Q: The target is a DinI family protein from Pasteurellaceae: MMQQSIDLALLKPQSIKEPQFLKAIAIVEEKLKQEYPNAIVRVRQSPSMSGLSVFGFGKNGRKEIEFFLENLFNDSYLFDEY

The starting binder is a nanobody: QVQLQESGGGLVQAGGSLRLSCAASGRTFSRLDIGWFRQAPGKEREFVTAIQAIKNFTNYADSVKGRFTISRDNAKNTAYLQMNSLKPEDTAVYYCAGRPPFEDIDSPEYAYWGQGTQVTVSS

Structure prediction before any mutation:
Amino acid sequence: MMQQSIDLALLKPQSIKEPQFLKAIAIVEEKLKQEYPNAIVRVRQSPSMSGLSVFGFGKNGRKEIEFFLENLFNDSYLFDEY
Amino acid sequence: QVQLQESGGGLVQAGGSLRLSCAASGRTFSRLDIGWFRQAPGKEREFVTAIQAIKNFTNYADSVKGRFTISRDNAKNTAYLQMNSLKPEDTAVYYCAGRPPFEDIDSPEYAYWGQGTQVTVSS
């Protein structure tokens, strides 16, 4: 049985302060764990560029995870800490 | 495959303004992160600014903060660099670059590059 994993690194935009960004990416991690409960999920801040590594999901798994993330980010509340 | 083409470069006096354009041919411009880089003669290419596909988040090099503004118009498949309060030190060839979001963590480079447009700021 292959272990599924998702490793996501996100670049902090200059418009968001670091404590707010860290809270937002913790929510991204939680949402990925809820959607993919059998996967080891890590979401972390990147110093330079965003990136994604996916393992164990088969042929279309990466594209499905990318689509999930795009929808999650387009649900605009994640980075709006008002 | 995406091709990028810069335009809008030229000669301008110090304190002046220029607006650069980066037109993309091909599809999916709205899903790219777009960056501007510059290279002065005899120097290494340096980061100027970028706009992410995600929420149009922006980042600027310290040397251009407050003077340069990046934006994008997805309907026109074009990114813009508005350069105000130009200094002779801004003289360089300016390159537009693109990358898909969520590239592999181990390969974090811009994949698509334009040919460059010259900006010359006279004192």

How does it sit on the target?

A: Every structure and outcome here comes from computation, not from measured binding. Numbering runs sequentially along each chain rather than by an antibody scheme. The binder's CDR2 lies against the target's K12 to I16 loop and reaches target F73, S76 and F79. CDR3 covers target M49 to L52, along with nearby strand and helix residues.

Q: Binder R99, in CDR3, rests on target M49 and hydrogen-bonds to the backbone of target S50. What is the expected outcome of R99D?

A: Probably much weaker binding. The mutant has no reliable pose. Aspartate reverses the charge and is likely too short for arginine's contacts.

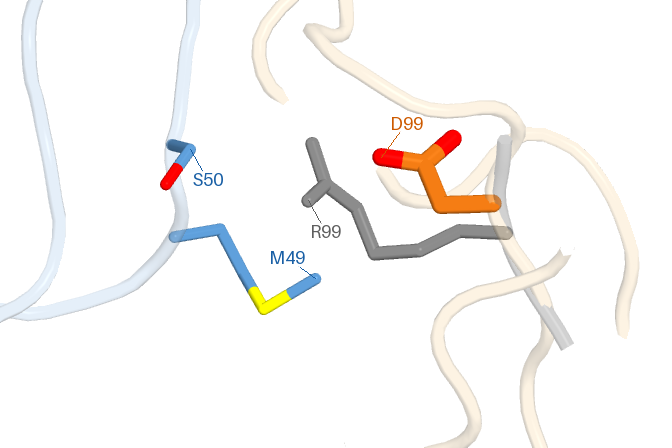
R99D beside target M49 and S50, with the old side chain gray, the new one orange and target residues blue. In every panel, a dashed line is a polar contact in that particular model; the text follows the consensus of the predictions, so the two can differ.

Q: K55, in CDR2, lies against target S76 and hydrogen-bonds to its backbone. Can I order K55R without worrying about losing binding?

A: Yes, predicted binding holds steady. Arginine keeps those contacts, adding a hydrogen bond to target D75's backbone and a salt bridge with target D80. These bring no clear gain, so K55 stays.

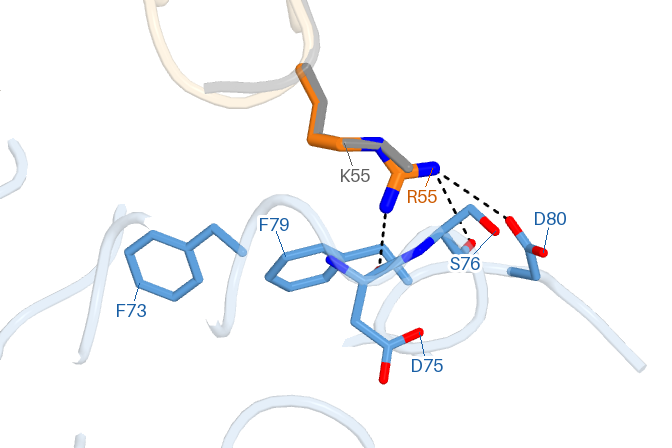
K55R near target D75, S76 and D80.

Q: Does R99Q, replacing the arginine on target M49 and S50 with a neutral residue, sacrifice binding strength?

A: Yes, predicted strength falls sharply, and the pose is uncertain. Since neutral glutamine also fails, the site probably needs arginine's reach, positive charge or both.

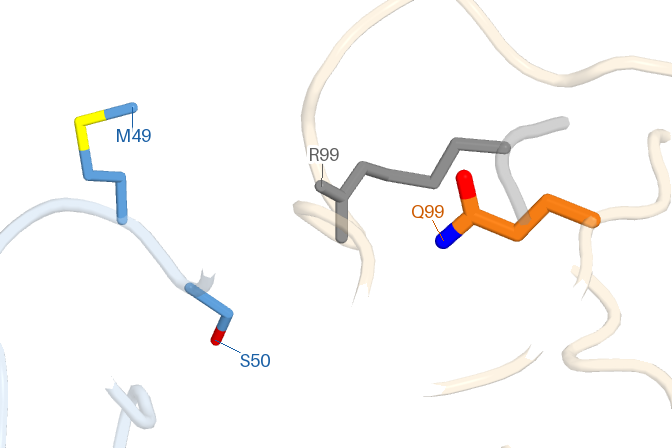
R99Q beside target M49 and S50.

Q: N59, in CDR2, hydrogen-bonds to target K12's backbone and touches target Q14. True or false: N59L changes binding very little.

A: False; modelled binding deteriorates greatly, with no dependable pose. Leucine is similar in size, but its side chain cannot hydrogen-bond, which may explain the loss.

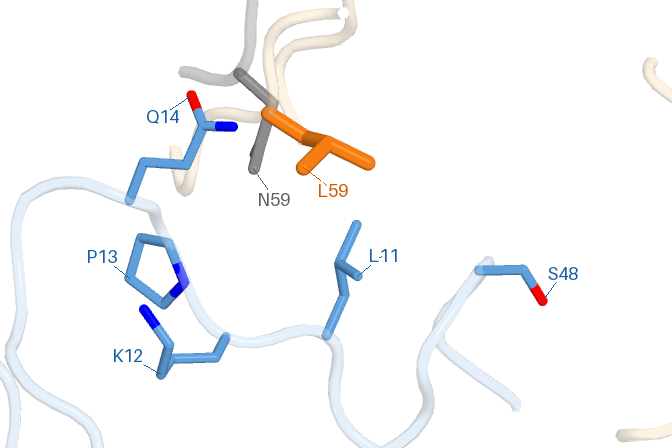
N59L along target L11 to Q14.

Q: What should I expect from K55S, which shortens the lysine touching target S76?

A: Probably diminished binding. No convincing pose emerges, and serine may be unable to reach the target backbone.

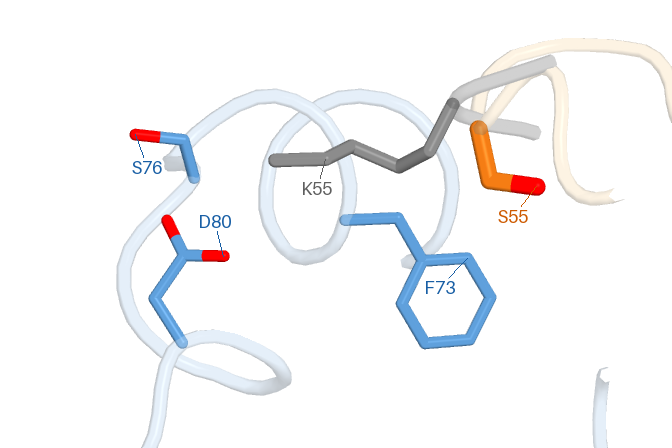
K55S laid onto the earlier design's pose, near target F73, S76 and D80.

Q: Y110, in CDR3, leans on target M49. Can I safely order Y110A?

A: No, binding is predicted to drop. The placement is uncertain, but removing the ring likely leaves the target methionine less covered.

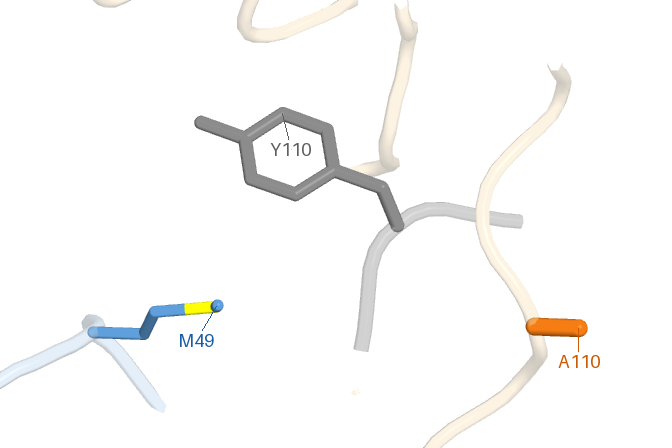
Y110A laid onto the earlier design's pose, beside target M49.

Q: Binder Q52 grazes target L11 and S50, while binder D104 grazes target L52, S53 and R62. Does Q52M with D104F sacrifice strength?

A: Yes, a great deal in the prediction, which settles on no pose. Hydrophobic replacements may fit these polar positions poorly, but neither change can be blamed alone.

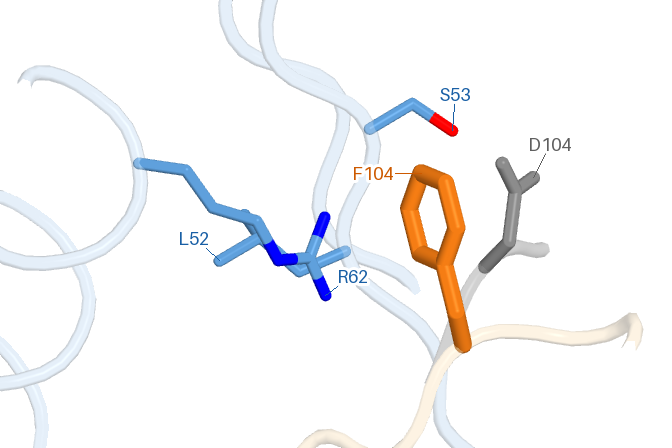
D104F near target L52, S53 and R62.

Q: F57, in CDR2, contacts target P13, I16 and F79. I105, in CDR3, contacts target D7, A9, G51 and L52. True or false: F57W with I105M makes little difference.

A: False; predicted binding improves, and this becomes the working design. Both positions keep their partners, and W57 also reaches target F21. Binder Q52 gains hydrogen bonds to target S50 and the backbone of target L11. The larger ring and flexible methionine may seat the loops better, though their contributions cannot be separated.

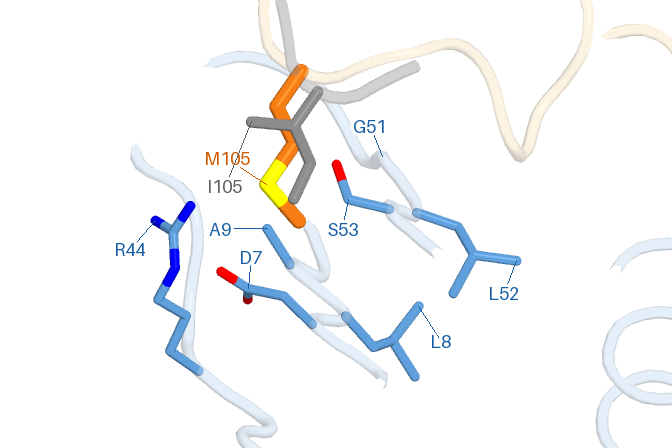
I105M among target D7, A9, G51 and L52.

Q: I54, in CDR2, sits against target F73. What is the expected outcome of I54M?

A: Probably weaker binding. Methionine still meets that ring, while binder Y60 replaces N59 in packing against target Q14. The stiffer, branched isoleucine may position CDR2 better, and it stays.

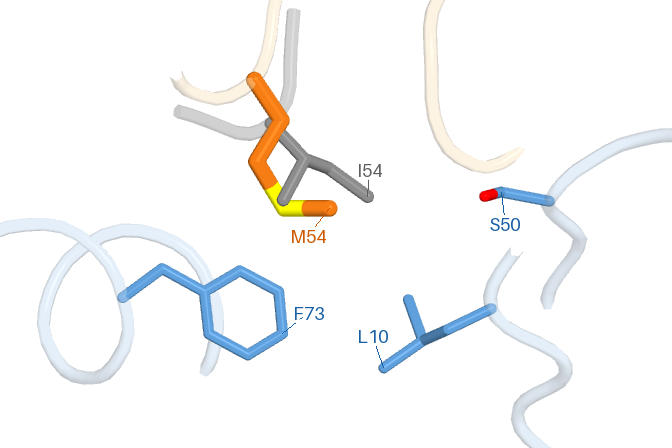
I54M near target L10, S50 and F73.

Q: In the working design, R31 of CDR1 forms a salt bridge with target E70. Can I order R31K without losing binding?

A: Yes, binding is expected to hold. Lysine makes no lasting target contact, so the bridge seems dispensable. With no gain, R31 stays.

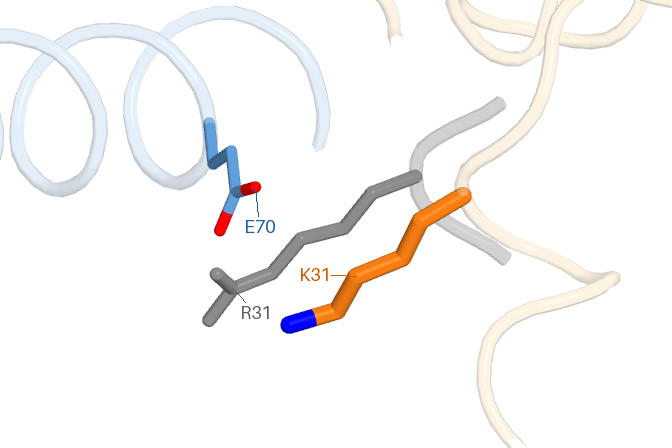
R31K beside target E70.

Q: D104, in CDR3, now only brushes target L52 and R62. Does D104P sacrifice strength?

A: No, predicted strength is preserved. Proline brushes the same residues plus target S53, suggesting that the charge matters little here. The working design keeps D104.

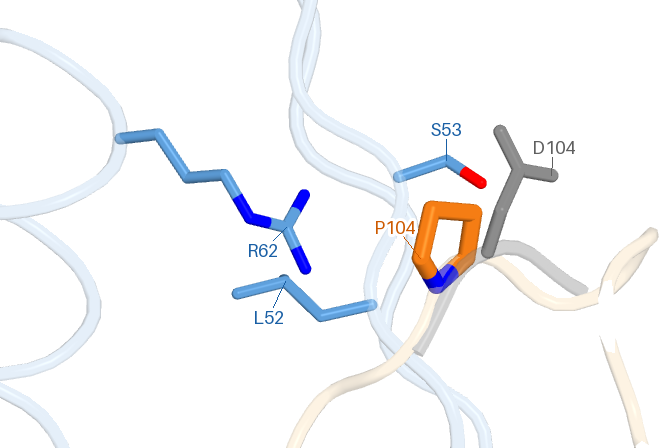
D104P near target L52, S53 and R62.

Q: True or false: Y110K, replacing the ring against target M49, changes binding very little.

A: False; computed binding deteriorates severely. Lysine finds no stable partner, and binder W57 loses target I16 and F21, although binder Y60 gains packing against target Q14. Taken with Y110A, this suggests that the tyrosine steadies the wider interface.

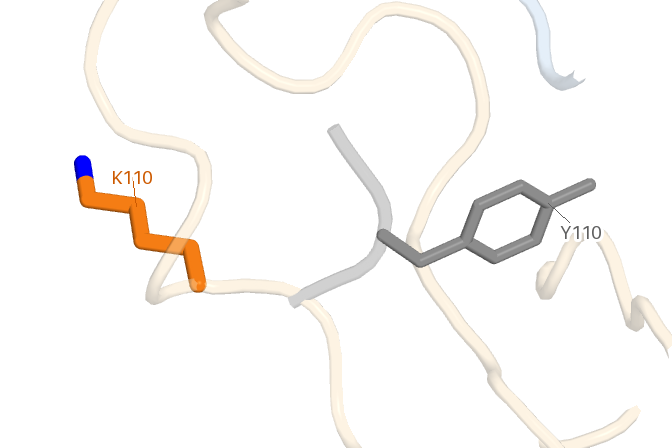
Y110K, with the old binder laid onto the new pose and no target residue close enough to draw.

Q: Binder N59 holds target K12 and Q14. F102, in CDR3, nestles among target L8, L52, E66, L69 and F73, its backbone hydrogen-bonding to target R62. What should N59Y with F102M do?

A: It is predicted to weaken binding greatly. Y59 lies along target L11 to P13, hydrogen-bonding to the backbone of L11 instead of K12. M102 keeps only its backbone bond. Hydrogen bonds from binder Q52 to target L11 and from binder E103 to target L52 disappear. Both loops seem disturbed, and either change could be responsible.

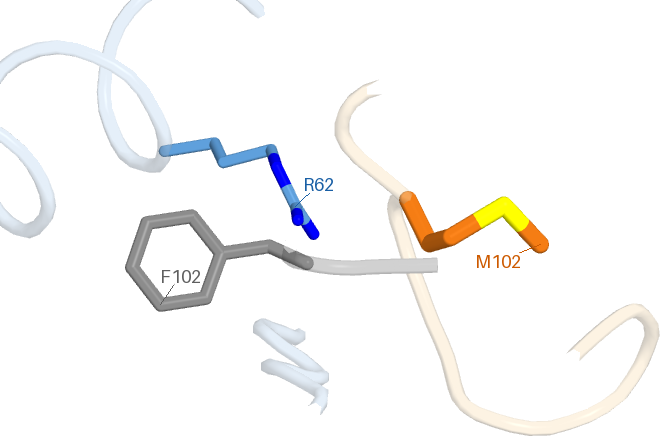
F102M near target R62, with the old binder laid onto the new pose.

Q: Binder R31 pairs with target E70, and T58, in CDR2, shares a backbone-to-backbone hydrogen bond with target Q14. Can I order R31Y with T58D without worry?

A: No, predicted binding drops steeply. Y31 has no persistent target contact, while D58 keeps the backbone bond. R31K loses the same salt bridge harmlessly, so the contacts do not explain this result or single out either change.

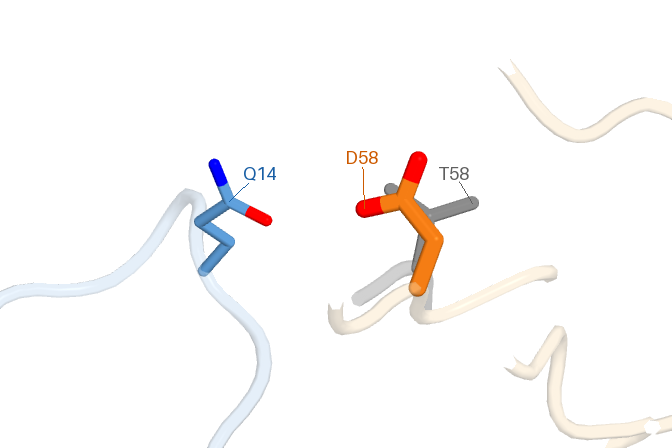
T58D beside target Q14.

Q: Does N59M sacrifice strength where the asparagine meets target K12 and Q14?

A: Yes, the predicted loss is large, with no trustworthy pose. Methionine's flexibility apparently cannot make up for the missing amide hydrogen bond.

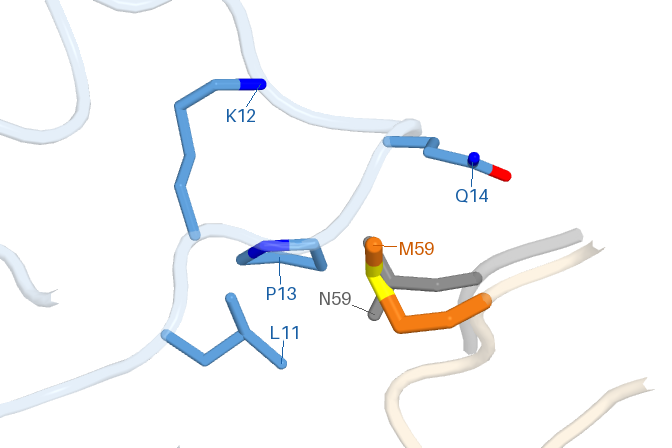
N59M along target L11 to Q14.

Q: True or false: N59D, which keeps asparagine's shape beside target K12 and Q14, has little effect.

A: False; modelled binding is far weaker and the pose is unresolved. Asparagine probably donates a hydrogen bond to a backbone carbonyl, which negatively charged aspartate cannot do.

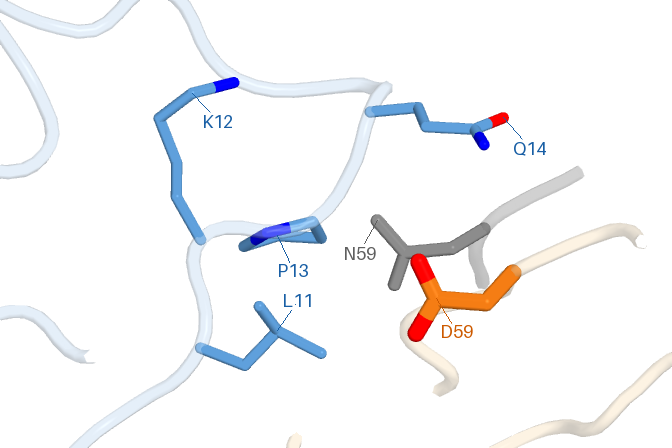
N59D along target L11 to Q14.

Q: In the working design, K55 only skims target F73, D75 and S76. What is the expected outcome of K55F?

A: Probably greatly diminished binding, and no clear pose emerges. With arginine tolerated and serine disfavored, this position seems to want a long, flexible, positive side chain despite its light contacts.

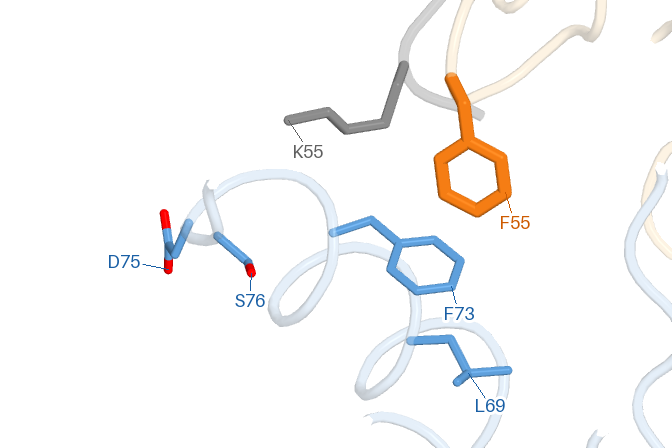
K55F near target L69, F73, D75 and S76.

Q: Binder F102 still lies among target L8, L52, E66, L69 and F73, with its backbone bonded to target R62. Can I order F102L without losing binding?

A: Yes, binding is predicted to improve, and F102L joins the working design. Leucine keeps the backbone bond but packs against target S50 and G51 instead, while binder W57 loses target I16. A smaller side chain may let CDR3 settle more comfortably, though the contacts alone do not explain the gain.

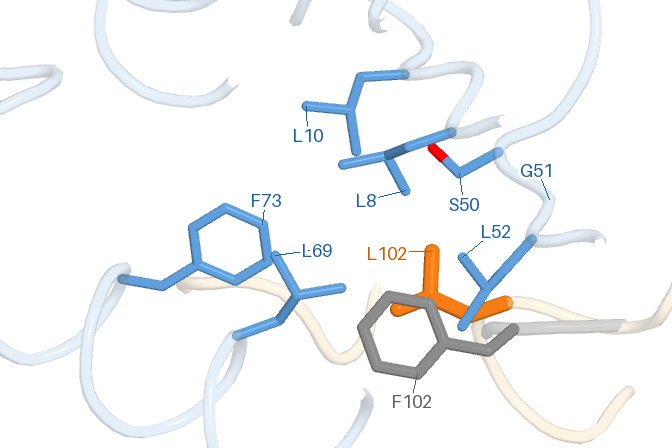
F102L among target L8, S50, G51, L52, L69 and F73.

Q: P101, in CDR3, has no consistent contact with the target. Does P101S sacrifice strength?

A: No, predicted strength improves, and the change is kept. Serine makes no consistent contact either, so the benefit may be indirect, perhaps from freeing a backbone that proline constrains.

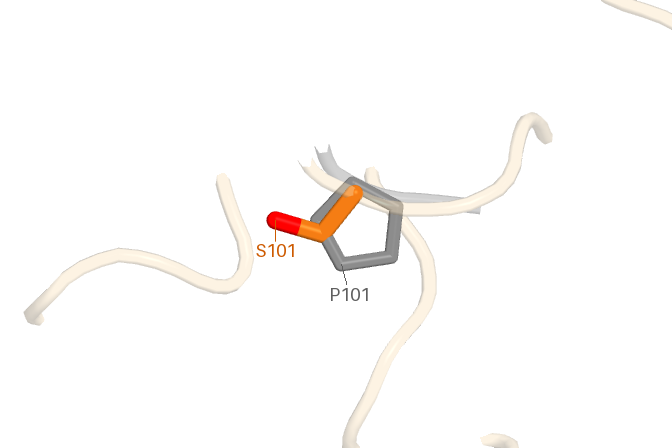
P101S, with no target residue close enough to draw.

Q: Which design comes out best overall?

A: The one carrying F57W, P101S, F102L and I105M: QVQLQESGGGLVQAGGSLRLSCAASGRTFSRLDIGWFRQAPGKEREFVTAIQAIKNWTNYADSVKGRFTISRDNAKNTAYLQMNSLKPEDTAVYYCAGRPSLEDMDSPEYAYWGQGTQVTVSS

Its predicted binding is far better than the starting design's, and its interface is confidently modelled.

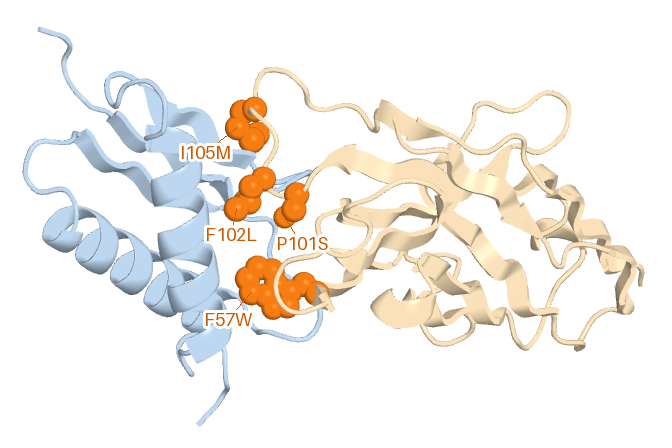
The final complex, with the target pale blue, the binder pale orange and side chains that differ from the start as orange spheres.

Q: What does this target want from a binder?

A: The predictions favor hydrogen bonds to the target's backbone, flanked by hydrophobic packing. Along target L11 to Q14, those bonds come from binder Q52 and N59 and the backbones of T58 and Y60. Asparagine at 59 looks especially hard to replace. Elsewhere in CDR2, the predictions favor isoleucine at 54 against target F73, lysine or arginine at 55, and an aromatic ring at 57, where tryptophan spans target P13, F21 and F79.

In CDR3, they favor arginine at 99 and tyrosine at 110 around target M49, serine over proline at 101, and leucine over phenylalanine at 102. Binder E103 pairs its backbone with target L52, and a hydrophobic residue at 105 covers target A9 and G51. The gain from W57 and M105 is supported only as a pair.

They disfavor hydrophobic or acidic residues at 59, shorter neutral or acidic ones at 99, methionine at 54, serine or phenylalanine at 55, and losing the ring at 110. Positions 31 and 104 accept lysine and proline respectively, but R31Y with T58D and Q52M with D104F are predicted to bind far worse, so neither position should be assumed to accept anything.